# Reading a minibinder interface, mutation by mutation

The target was a Roadblock/LAMTOR2 domain-containing protein from Micromonospora, possibly just one domain of it. All structures and binding outcomes here came from computation, not from experiment.

Target sequence: MVAPDTLAGRPKITDPELQRASDEIVQGIQAEVENETSAVGAFYGDRAAQELIMVAGVSGMIADPKAELDEAIQGLAKEIVVSNMAAVEPGPLGGEASCGDGQTEEVPLGICVWADRGSVGMFVMYFSSRADAEAEFVTIRGQIEKRD

Starting binder sequence: NDDEDEEEDRAWLELLKIALVLFQKVMFRFMERMMRRMMEEDGEDEEDMRRMRRKMKDLFRRIAERFEEKIERLQ

Structure prediction before any mutation:
């Protein structure tokens, strides 16, 4: 898994405190997990366009991708309003995936979560919807789980 | 009140703070589940998990304090 410089045509958010914070969290997780496990996380978008996408993921051995997907959705639902989560085609990388709508602080969200035997990940699109998230899911996941 | 540019800056930073809090919680849950799998394989105990949780909670608290200070400077 990687955090690319651009995600589906969107640059990383350049706020230095946000970048420092996300780097510290990723590095803190890396220090606590095995070498074969990695963490990624970044924020993408453009303030002028009111675009914000949160990306989070951890790689490692996952014996039961469906169970991991379900746990990720349940955990997310404890933090924000989540609705209409439904399975979507996972794309060429395989595994399990679901997308849905959400809301936090009156901001509508589009959400996708995926899991396979090598990773679990999600992205959250702010000011967006399930339809928007579904439309970009395979592209965004492919840029995060980029394998040659 | 402040001009439109300062209100937009503050609103944007508040949004980033909200997104950062969600990011912290999501990543912590991913980490916790990966660490639980390690415990089952290596036989590590709950004290190791409590220490790791405390380390991450301390990190999250320090990050939140820095971000809140940045927002306050815009006022």
């Amino acid at each position: 898994m990687v955090a690319p410089d651009t995600l589906a045509g969107r640059p990383k958010i350049t706020d230095p405190e946000l970048q420092r914070a996300s780097d510290e969290i990723v590095q803190g997780i890396q220090a606590e997990v095995e070498n074969e496990t990695s963490a990624v996380g970044a924020f993408y978008g453009d303030r002028a366009a009111q675009e914000l996408i949160m990306v989070a993921g951890v790689s490692g051995m996952i014996a039961d991708p469906k169970a991991e997907l379900d746990e990720a959705i349940q955990g997310l639902a404890k933090e924000i309003v989540v609705s209409n989560m439904a399975a979507v085609e996972p794309g060429p990388l395989g595994g399990e995936a679901s997308c849905g709508d959400g809301q936090t602080e009156e901001v509508p969200l589009g959400i996708c979560v995926w899991a396979d035997r090598g990773s679990v990940g999600m992205f959250v699109m702010y000011f967006s919807s399930r339809a928007d998230a579904e439309a970009e899911f395979v592209t965004i996941r492919g840029q995060i789980e980029k394998r040659d | 009140n402040d001009d439109e540019d300062e209100e937009e800056d503050r609103a944007w930073l508040e949004l980033l703070k909200i997104a950062l809090v969600l990011f912290q919680k999501v990543m912590f849950r991913f980490m916790e589940r990966m660490m639980r799998r390690m415990m089952e394989e290596d036989g590590e105990d709950e004290e190791d998990m409590r220490r790791m949780r405390r380390k991450m909670k301390d990190l999250f608290r320090r990050i939140a304090e820095r971000f809140e200070e940045k927002i306050e400077r815009l006022q």

The 75-residue binder engaged the target with two helices. The first laid hydrophobic side chains across the target's sheet, including Phe43, Met54 and Ala56, with salt bridges along the edges. The second followed the target helix bearing Glu17, Ile25 and Glu32.

Each trial mutated the binder and was compared with the parent sequence, the best design up to that point.

## Trial 1: Arg37Lys

Arg37, on the first helix, formed a salt bridge with target Glu68. Lysine made neither a better nor a poorer predicted binder, and the parent sequence stayed. The bridge survived, suggesting that either positive side chain could serve.

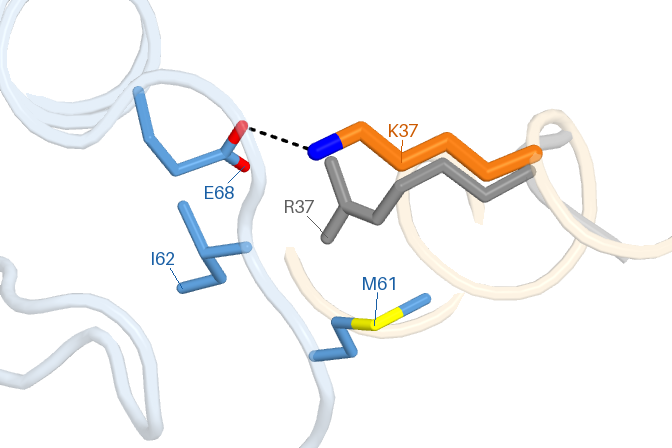
Arg37Lys beside target Met61, Ile62 and Glu68, with the old side chain gray, the new one orange and target residues blue. Throughout, dashed lines are the polar contacts of just the one model drawn; the discussion ignores those that don't recur across predictions.

## Trial 2: Phe60Leu + Phe67Leu

On the second helix, Phe60 rested against target Ile25, and Phe67 against target Glu17 and Leu18. The double mutant was a poorer predicted binder and was dropped. Leu60 still reached Ile25, but Leu67 lost Leu18 and only grazed Glu17. Lost packing at 67 was a plausible cause, though neither mutation was tested alone.

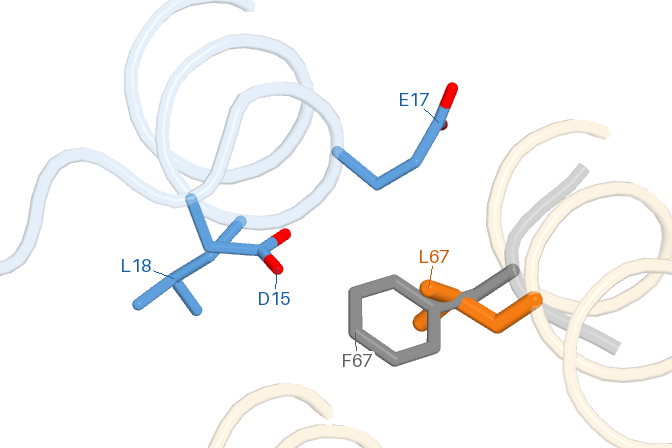
Phe67Leu with target Asp15, Glu17 and Leu18.

## Trial 3: Asp9Trp

Asp9, early in the first helix, paired with target Arg47. Predicted stability hardly moved, so the parent sequence was retained. Tryptophan lay against Arg47, while binder Trp12 gained contact with target Asp46. Packing may have offset the lost salt bridge.

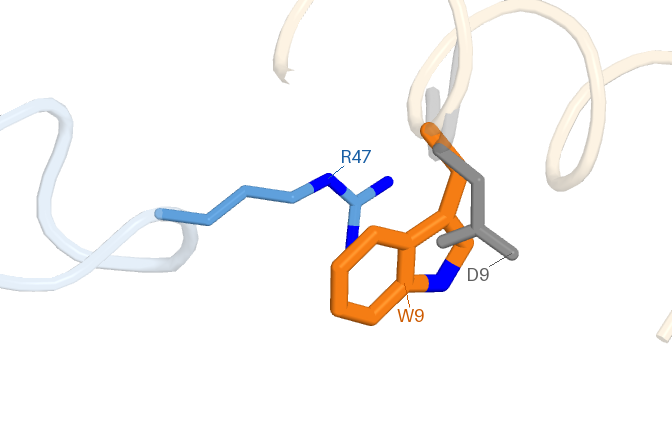
Asp9Trp with target Arg47.

## Trial 4: Arg33Lys

From the first helix, Arg33 bridged target Glu68 and Glu71. The variant was an equivalent predicted binder and was not adopted. Lysine held only the Glu71 bridge, so the second seemed dispensable.

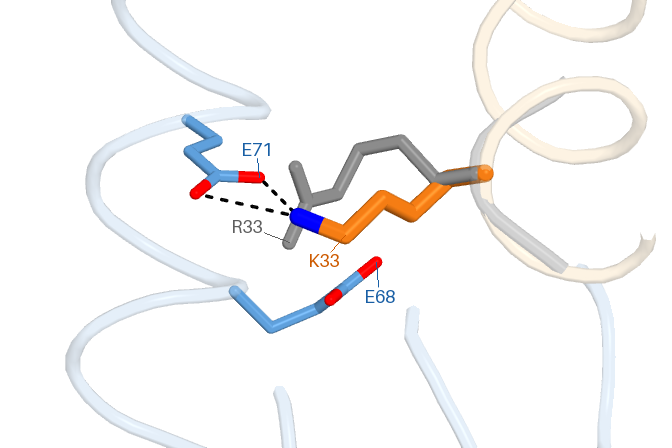
Arg33Lys with target Glu68 and Glu71.

## Trial 5: Lys25Arg

Lys25, midway along the first helix, leaned on target Glu79 and formed a salt bridge with it. Arginine was predicted neither to stabilize nor to destabilize the complex, and was set aside. It reproduced both interactions, as its similar charge would suggest.

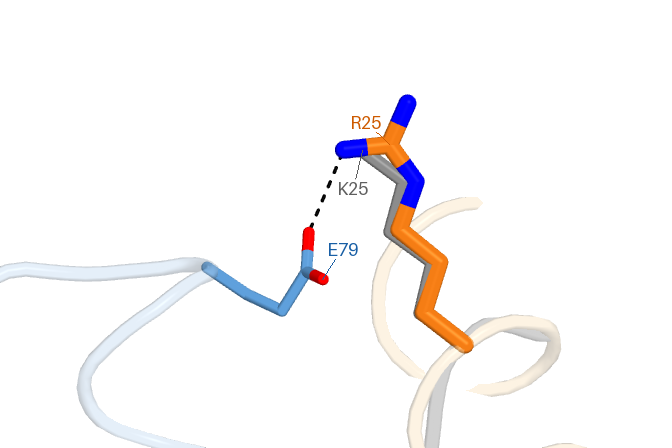
Lys25Arg with target Glu79.

## Trial 6: Leu15Phe + Asp42Val

In the first helix, Leu15 contacted target Leu52, Tyr126 and Phe127, while Asp42 sat near the like-charged target Glu34. Predicted binding stayed level, and the parent sequence stood. Phe15 kept the same partners and Val42 made no lasting contact. Any relief from repulsion may have been cancelled as binder Trp12 and Leu16 lost target Ile13.

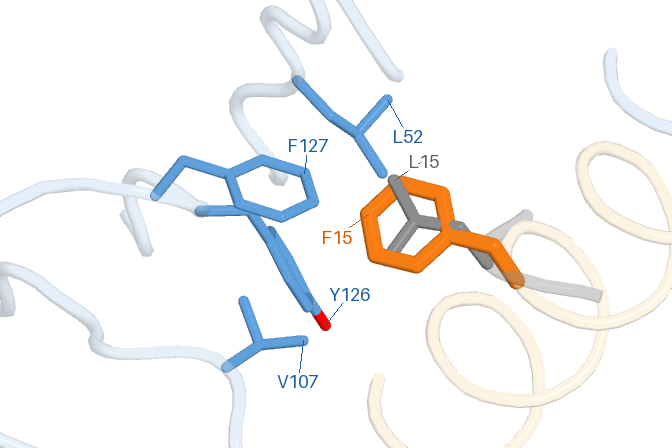
Leu15Phe with target Leu52, Val107, Tyr126 and Phe127.

## Trial 7: Lys70Tyr

Lys70, late in the second helix, formed a salt bridge with target Asp15 and touched target Glu17. This mutation was predicted to stabilize the complex, and the variant became the parent sequence. Tyrosine hydrogen-bonded to Asp15 and packed against both residues, while binder Met56 and Phe60 gained target Glu32 and Ile29, respectively. The ring probably offered more surface than flexible lysine while keeping a polar partner for Asp15.

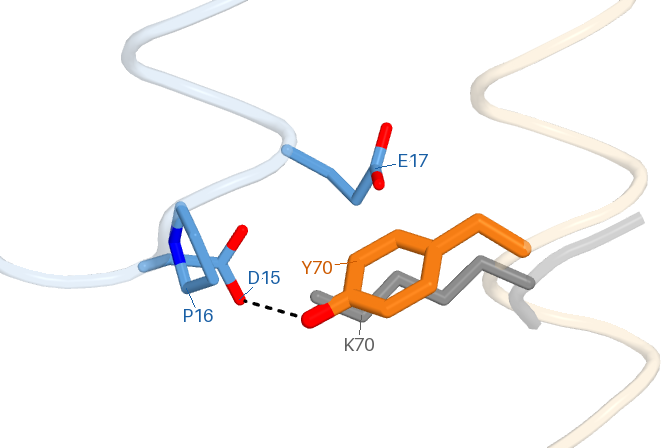
Lys70Tyr with target Asp15, Pro16 and Glu17.

## Trial 8: Phe23His + Met31Phe

Phe23, central to the first helix, touched target Gly41, Phe43, Met54 and Ala56 in the sheet, plus Ser22, Ile25 and Val26. Met31 met target Ile29. Together the mutations gave a better predicted binder, and both were carried forward.

His23 gave up the three helical partners but kept the sheet contacts and hydrogen-bonded to the backbone of target Val55. Phe31 covered Ile29 and target Glu32. Satisfying a backbone polar group could have helped, as could the broader ring at 31, but their contributions were not separated.

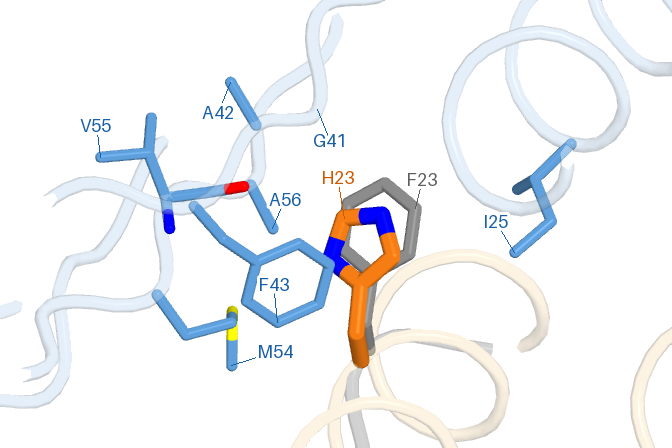
Phe23His with target Ile25, Gly41, Phe43, Met54, Val55 and Ala56.

## Trial 9: Arg29Pro

Arg29, within the first helix, lay against target Gly75 and near the like-charged Lys78. Proline was predicted to destabilize the complex severely and was rejected. The binder shifted, Pro29 met target Glu79, and binder Leu15, Leu16 and Ala19 each lost a hydrophobic partner. Proline lacks the amide hydrogen that helical bonding requires, so it probably distorted the helix.

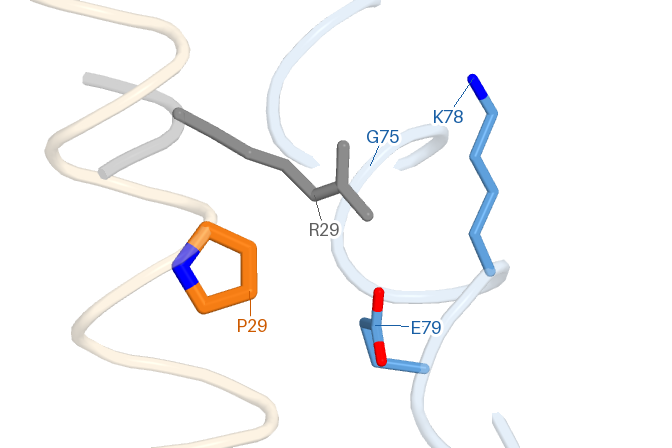
Arg29Pro with target Gly75, Lys78 and Glu79.

## Trial 10: Glu8Ala + Gly43Glu

Glu8, on the first helix, only brushed target Arg47, and Gly43, in the binder's loop, had no regular partner. The result was a comparable predicted binder, leaving the parent sequence in place. Neither replacement added contacts, consistent with both sites being peripheral.

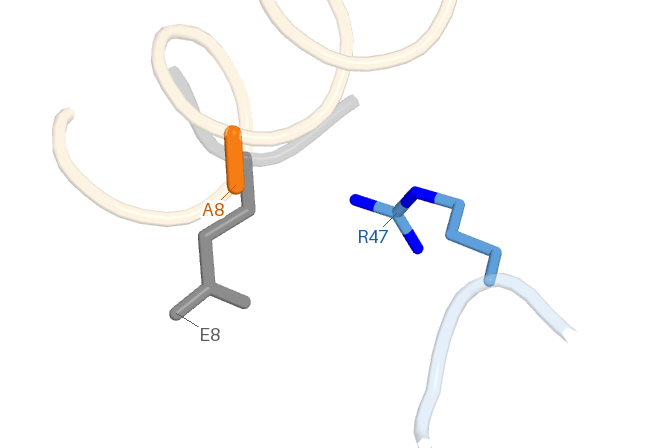
Glu8Ala with target Arg47.

## Trial 11: Leu15Phe + Phe67Ile

Leu15 sat against target Leu52, Tyr126 and Phe127, and Phe67 against target Glu17 and Leu18. This pair made a much poorer predicted binder and was discarded. Phe15 kept its partners, but Ile67 lost both and scarcely reached target Ala21. Binder His23 also lost its backbone hydrogen bond. Because Leu15Phe had been tolerated in trial 6, albeit in another background, suspicion fell on losing the ring at 67.

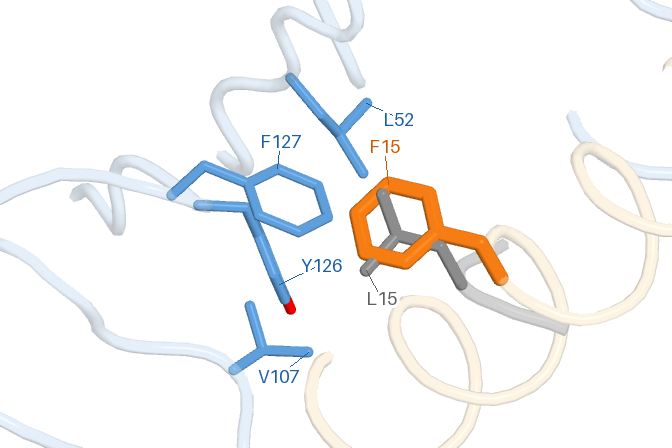
Leu15Phe with target Leu52, Val107, Tyr126 and Phe127.

## Trial 12: Val26Ile + Arg33Lys

On the first helix, Val26 touched target Met122, and Arg33 bridged target Glu68 and Glu71. No appreciable change in stability was predicted, and neither mutation was kept. Ile26 additionally reached target Met54, Ala56 and Leu76, and Lys33 held both bridges. Losses elsewhere, including binder Arg37's hydrogen bond to the target Met61 backbone, may have balanced the extra packing.

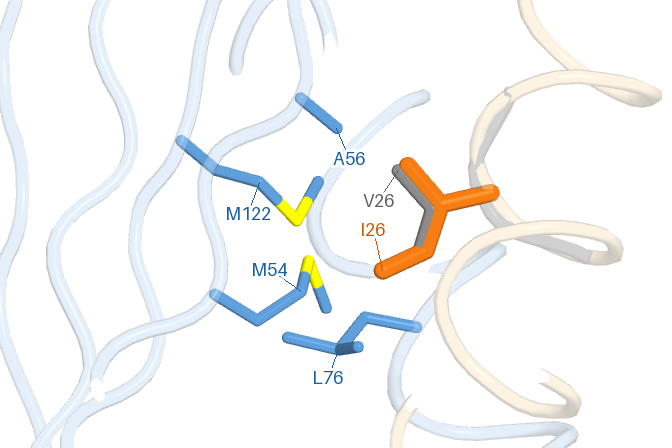
Val26Ile with target Met54, Ala56, Leu76 and Met122.

## Trial 13: Glu41Gln

Glu41, near the end of the first helix, just grazed target Met61. As a predicted binder, the variant matched the parent sequence without replacing it. Glutamine found no consistent partner, suggesting that this charge mattered little.

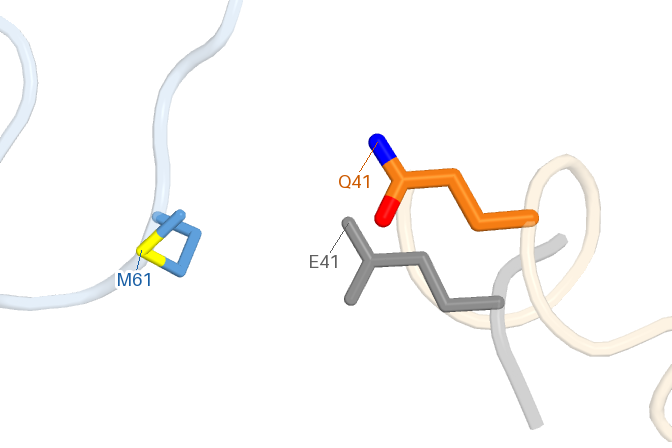
Glu41Gln with target Met61.

## Trial 14: Gln24Lys + Ile63Arg

Gln24 on the first helix and Ile63 on the second both contacted target Ile25, and Ile63 also met target Ala21 and Glu24. The combination was predicted to destabilize the complex greatly and was abandoned. Arg63 gained a salt bridge to Glu24 but lost Ala21, Lys24 hardly reached Ile25, and binder His23 lost its backbone hydrogen bond. Two new charges around a hydrophobic patch were probably costly, though neither could be blamed individually.

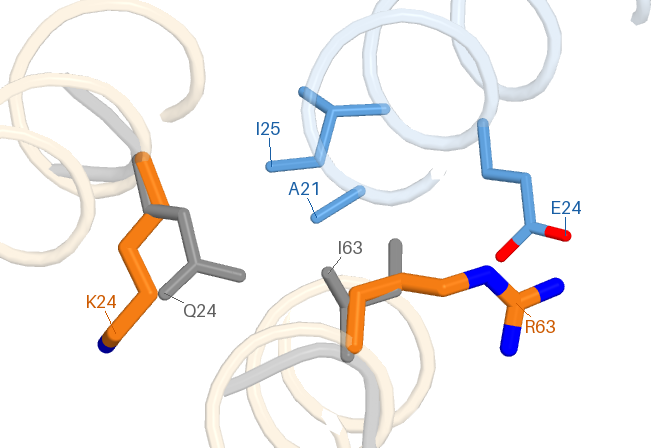
Ile63Arg and Gln24Lys with target Ala21, Glu24 and Ile25.

## Trial 15: Ile18Lys + Arg29Tyr

Along the first helix, Ile18 touched target Glu105, while Arg29 lay on target Gly75 near Lys78. Predicted binding was essentially unchanged, so the parent sequence remained. Lys18 formed a salt bridge with Glu105, and Tyr29 hydrogen-bonded to the side chain and backbone of target Glu71. These contacts did not explain the flat result, although bonds at exposed sites often merely replace bonds to water.

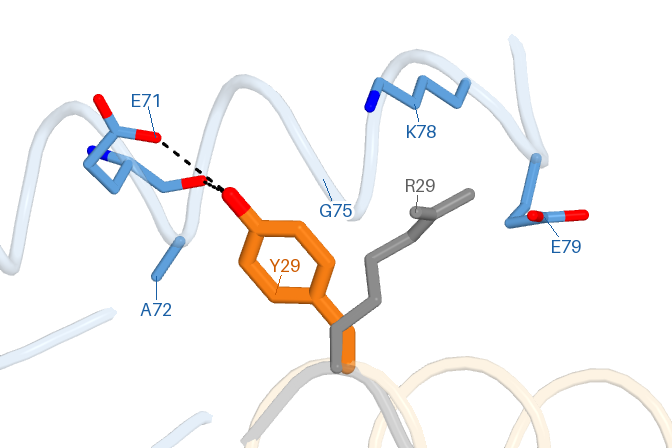
Arg29Tyr with target Glu71, Ala72, Gly75, Lys78 and Glu79.

## Trial 16: Glu41Trp

Glu41 had only a glancing contact with target Met61. Tryptophan yielded a similar predicted binder and was not retained. Even this large ring made no persistent contact, so the position probably faced mostly solvent.

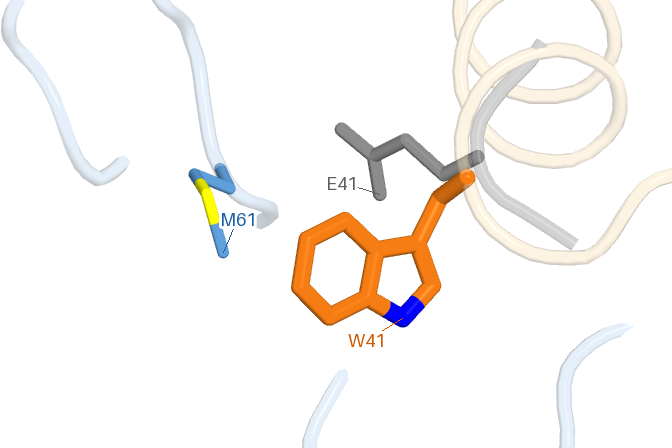
Glu41Trp with target Met61.

## Trial 17: Leu16Phe + Glu41His

Leu16, on the first helix, nestled against target Asp15, Leu18 and Leu52, while Glu41 skimmed target Met61. The complex was predicted to be about as stable as before, and the parent sequence stayed. Phe16 traded Leu52 for target Ile13, apparently an even exchange, and His41 found no stable partner.

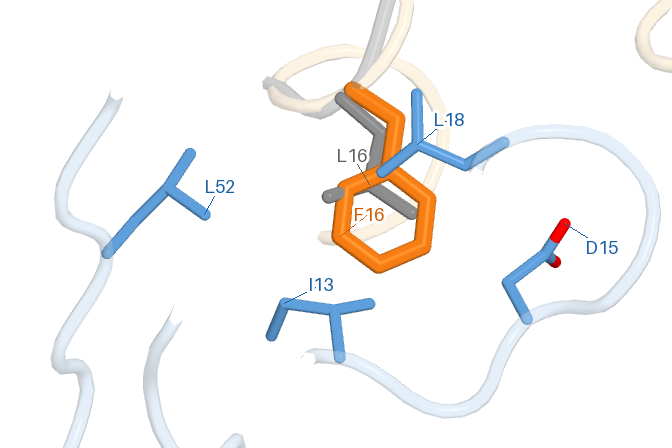
Leu16Phe with target Ile13, Asp15, Leu18 and Leu52.

## Trial 18: Phe67Tyr

Phe67 covered target Glu17 and Leu18. Tyrosine made no better or poorer a predicted binder and was not taken forward. It preserved both contacts and added a hydrogen bond to target Asp15. Set beside the leucine and isoleucine variants, this suggested that the ring mattered more than the hydroxyl.

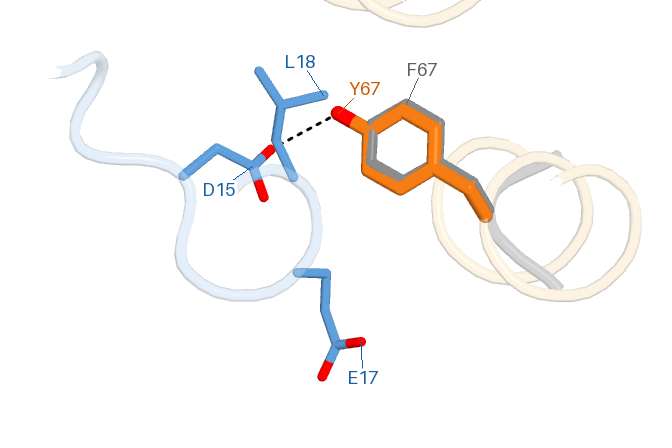
Phe67Tyr with target Asp15, Glu17 and Leu18.

## Trial 19: Leu16Gln + Leu59Phe

Leu16 contacted target Asp15, Leu18 and Leu52, and Leu59, on the second helix, lightly touched target Glu24 and Gly28. Predicted stability held steady, and the parent sequence was kept. Gln16 retained only Leu18, while Phe59 stayed marginal. Binder Ala19 picked up Leu52, perhaps compensating.

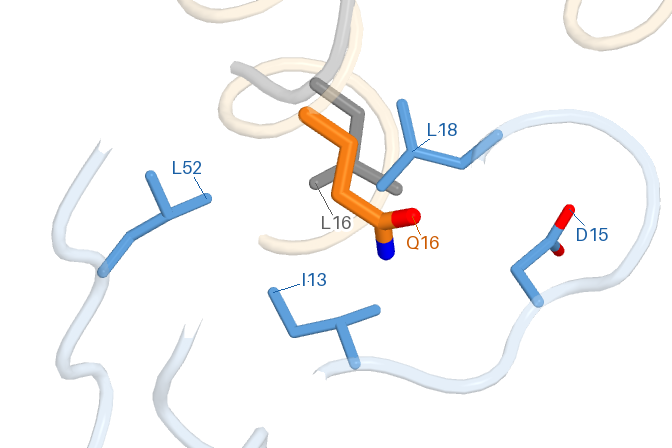
Leu16Gln with target Ile13, Asp15, Leu18 and Leu52.

## What this target wants from a binder

The best design came from trial 8 and carried Phe23His + Met31Phe + Lys70Tyr. It was a far better predicted binder than the start, with a confidently modelled interface.

Final binder sequence: NDDEDEEEDRAWLELLKIALVLHQKVMFRFFERMMRRMMEEDGEDEEDMRRMRRKMKDLFRRIAERFEEYIERLQ

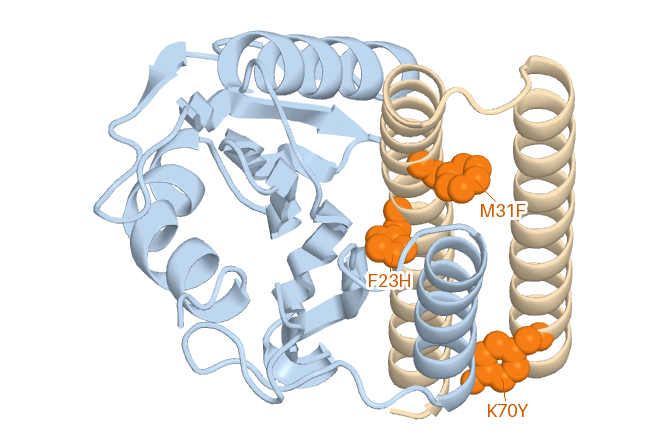
The final complex, with the target pale blue, the binder pale orange and side chains that differ from the start as orange spheres.

The predictions favored an unbroken first helix laying hydrophobic residues across the target's sheet. Binder Leu15, Ala19, Leu20, Leu22, Val26, Met27 and Phe30 supplied much of that surface, though most were never varied. Histidine at 23, bonding to the target Val55 backbone, was favored together with phenylalanine at 31 over target Ile29.

On the second helix, they favored tyrosine at 70 beside target Asp15 and an aromatic ring at 67 against target Glu17 and Leu18. Paired mutations also argued for keeping hydrophobic Phe60 and Ile63 over target Ile25.

At the edges, lysine and arginine served equally at binder positions 25, 33 and 37, facing target glutamates. Positions 9, 16 and 41 tolerated varied chemistry without predicted gain. The predictions argued against proline within the first helix and, less directly, against aliphatic replacements at 67 and new charges at 24 and 63 around target Ile25.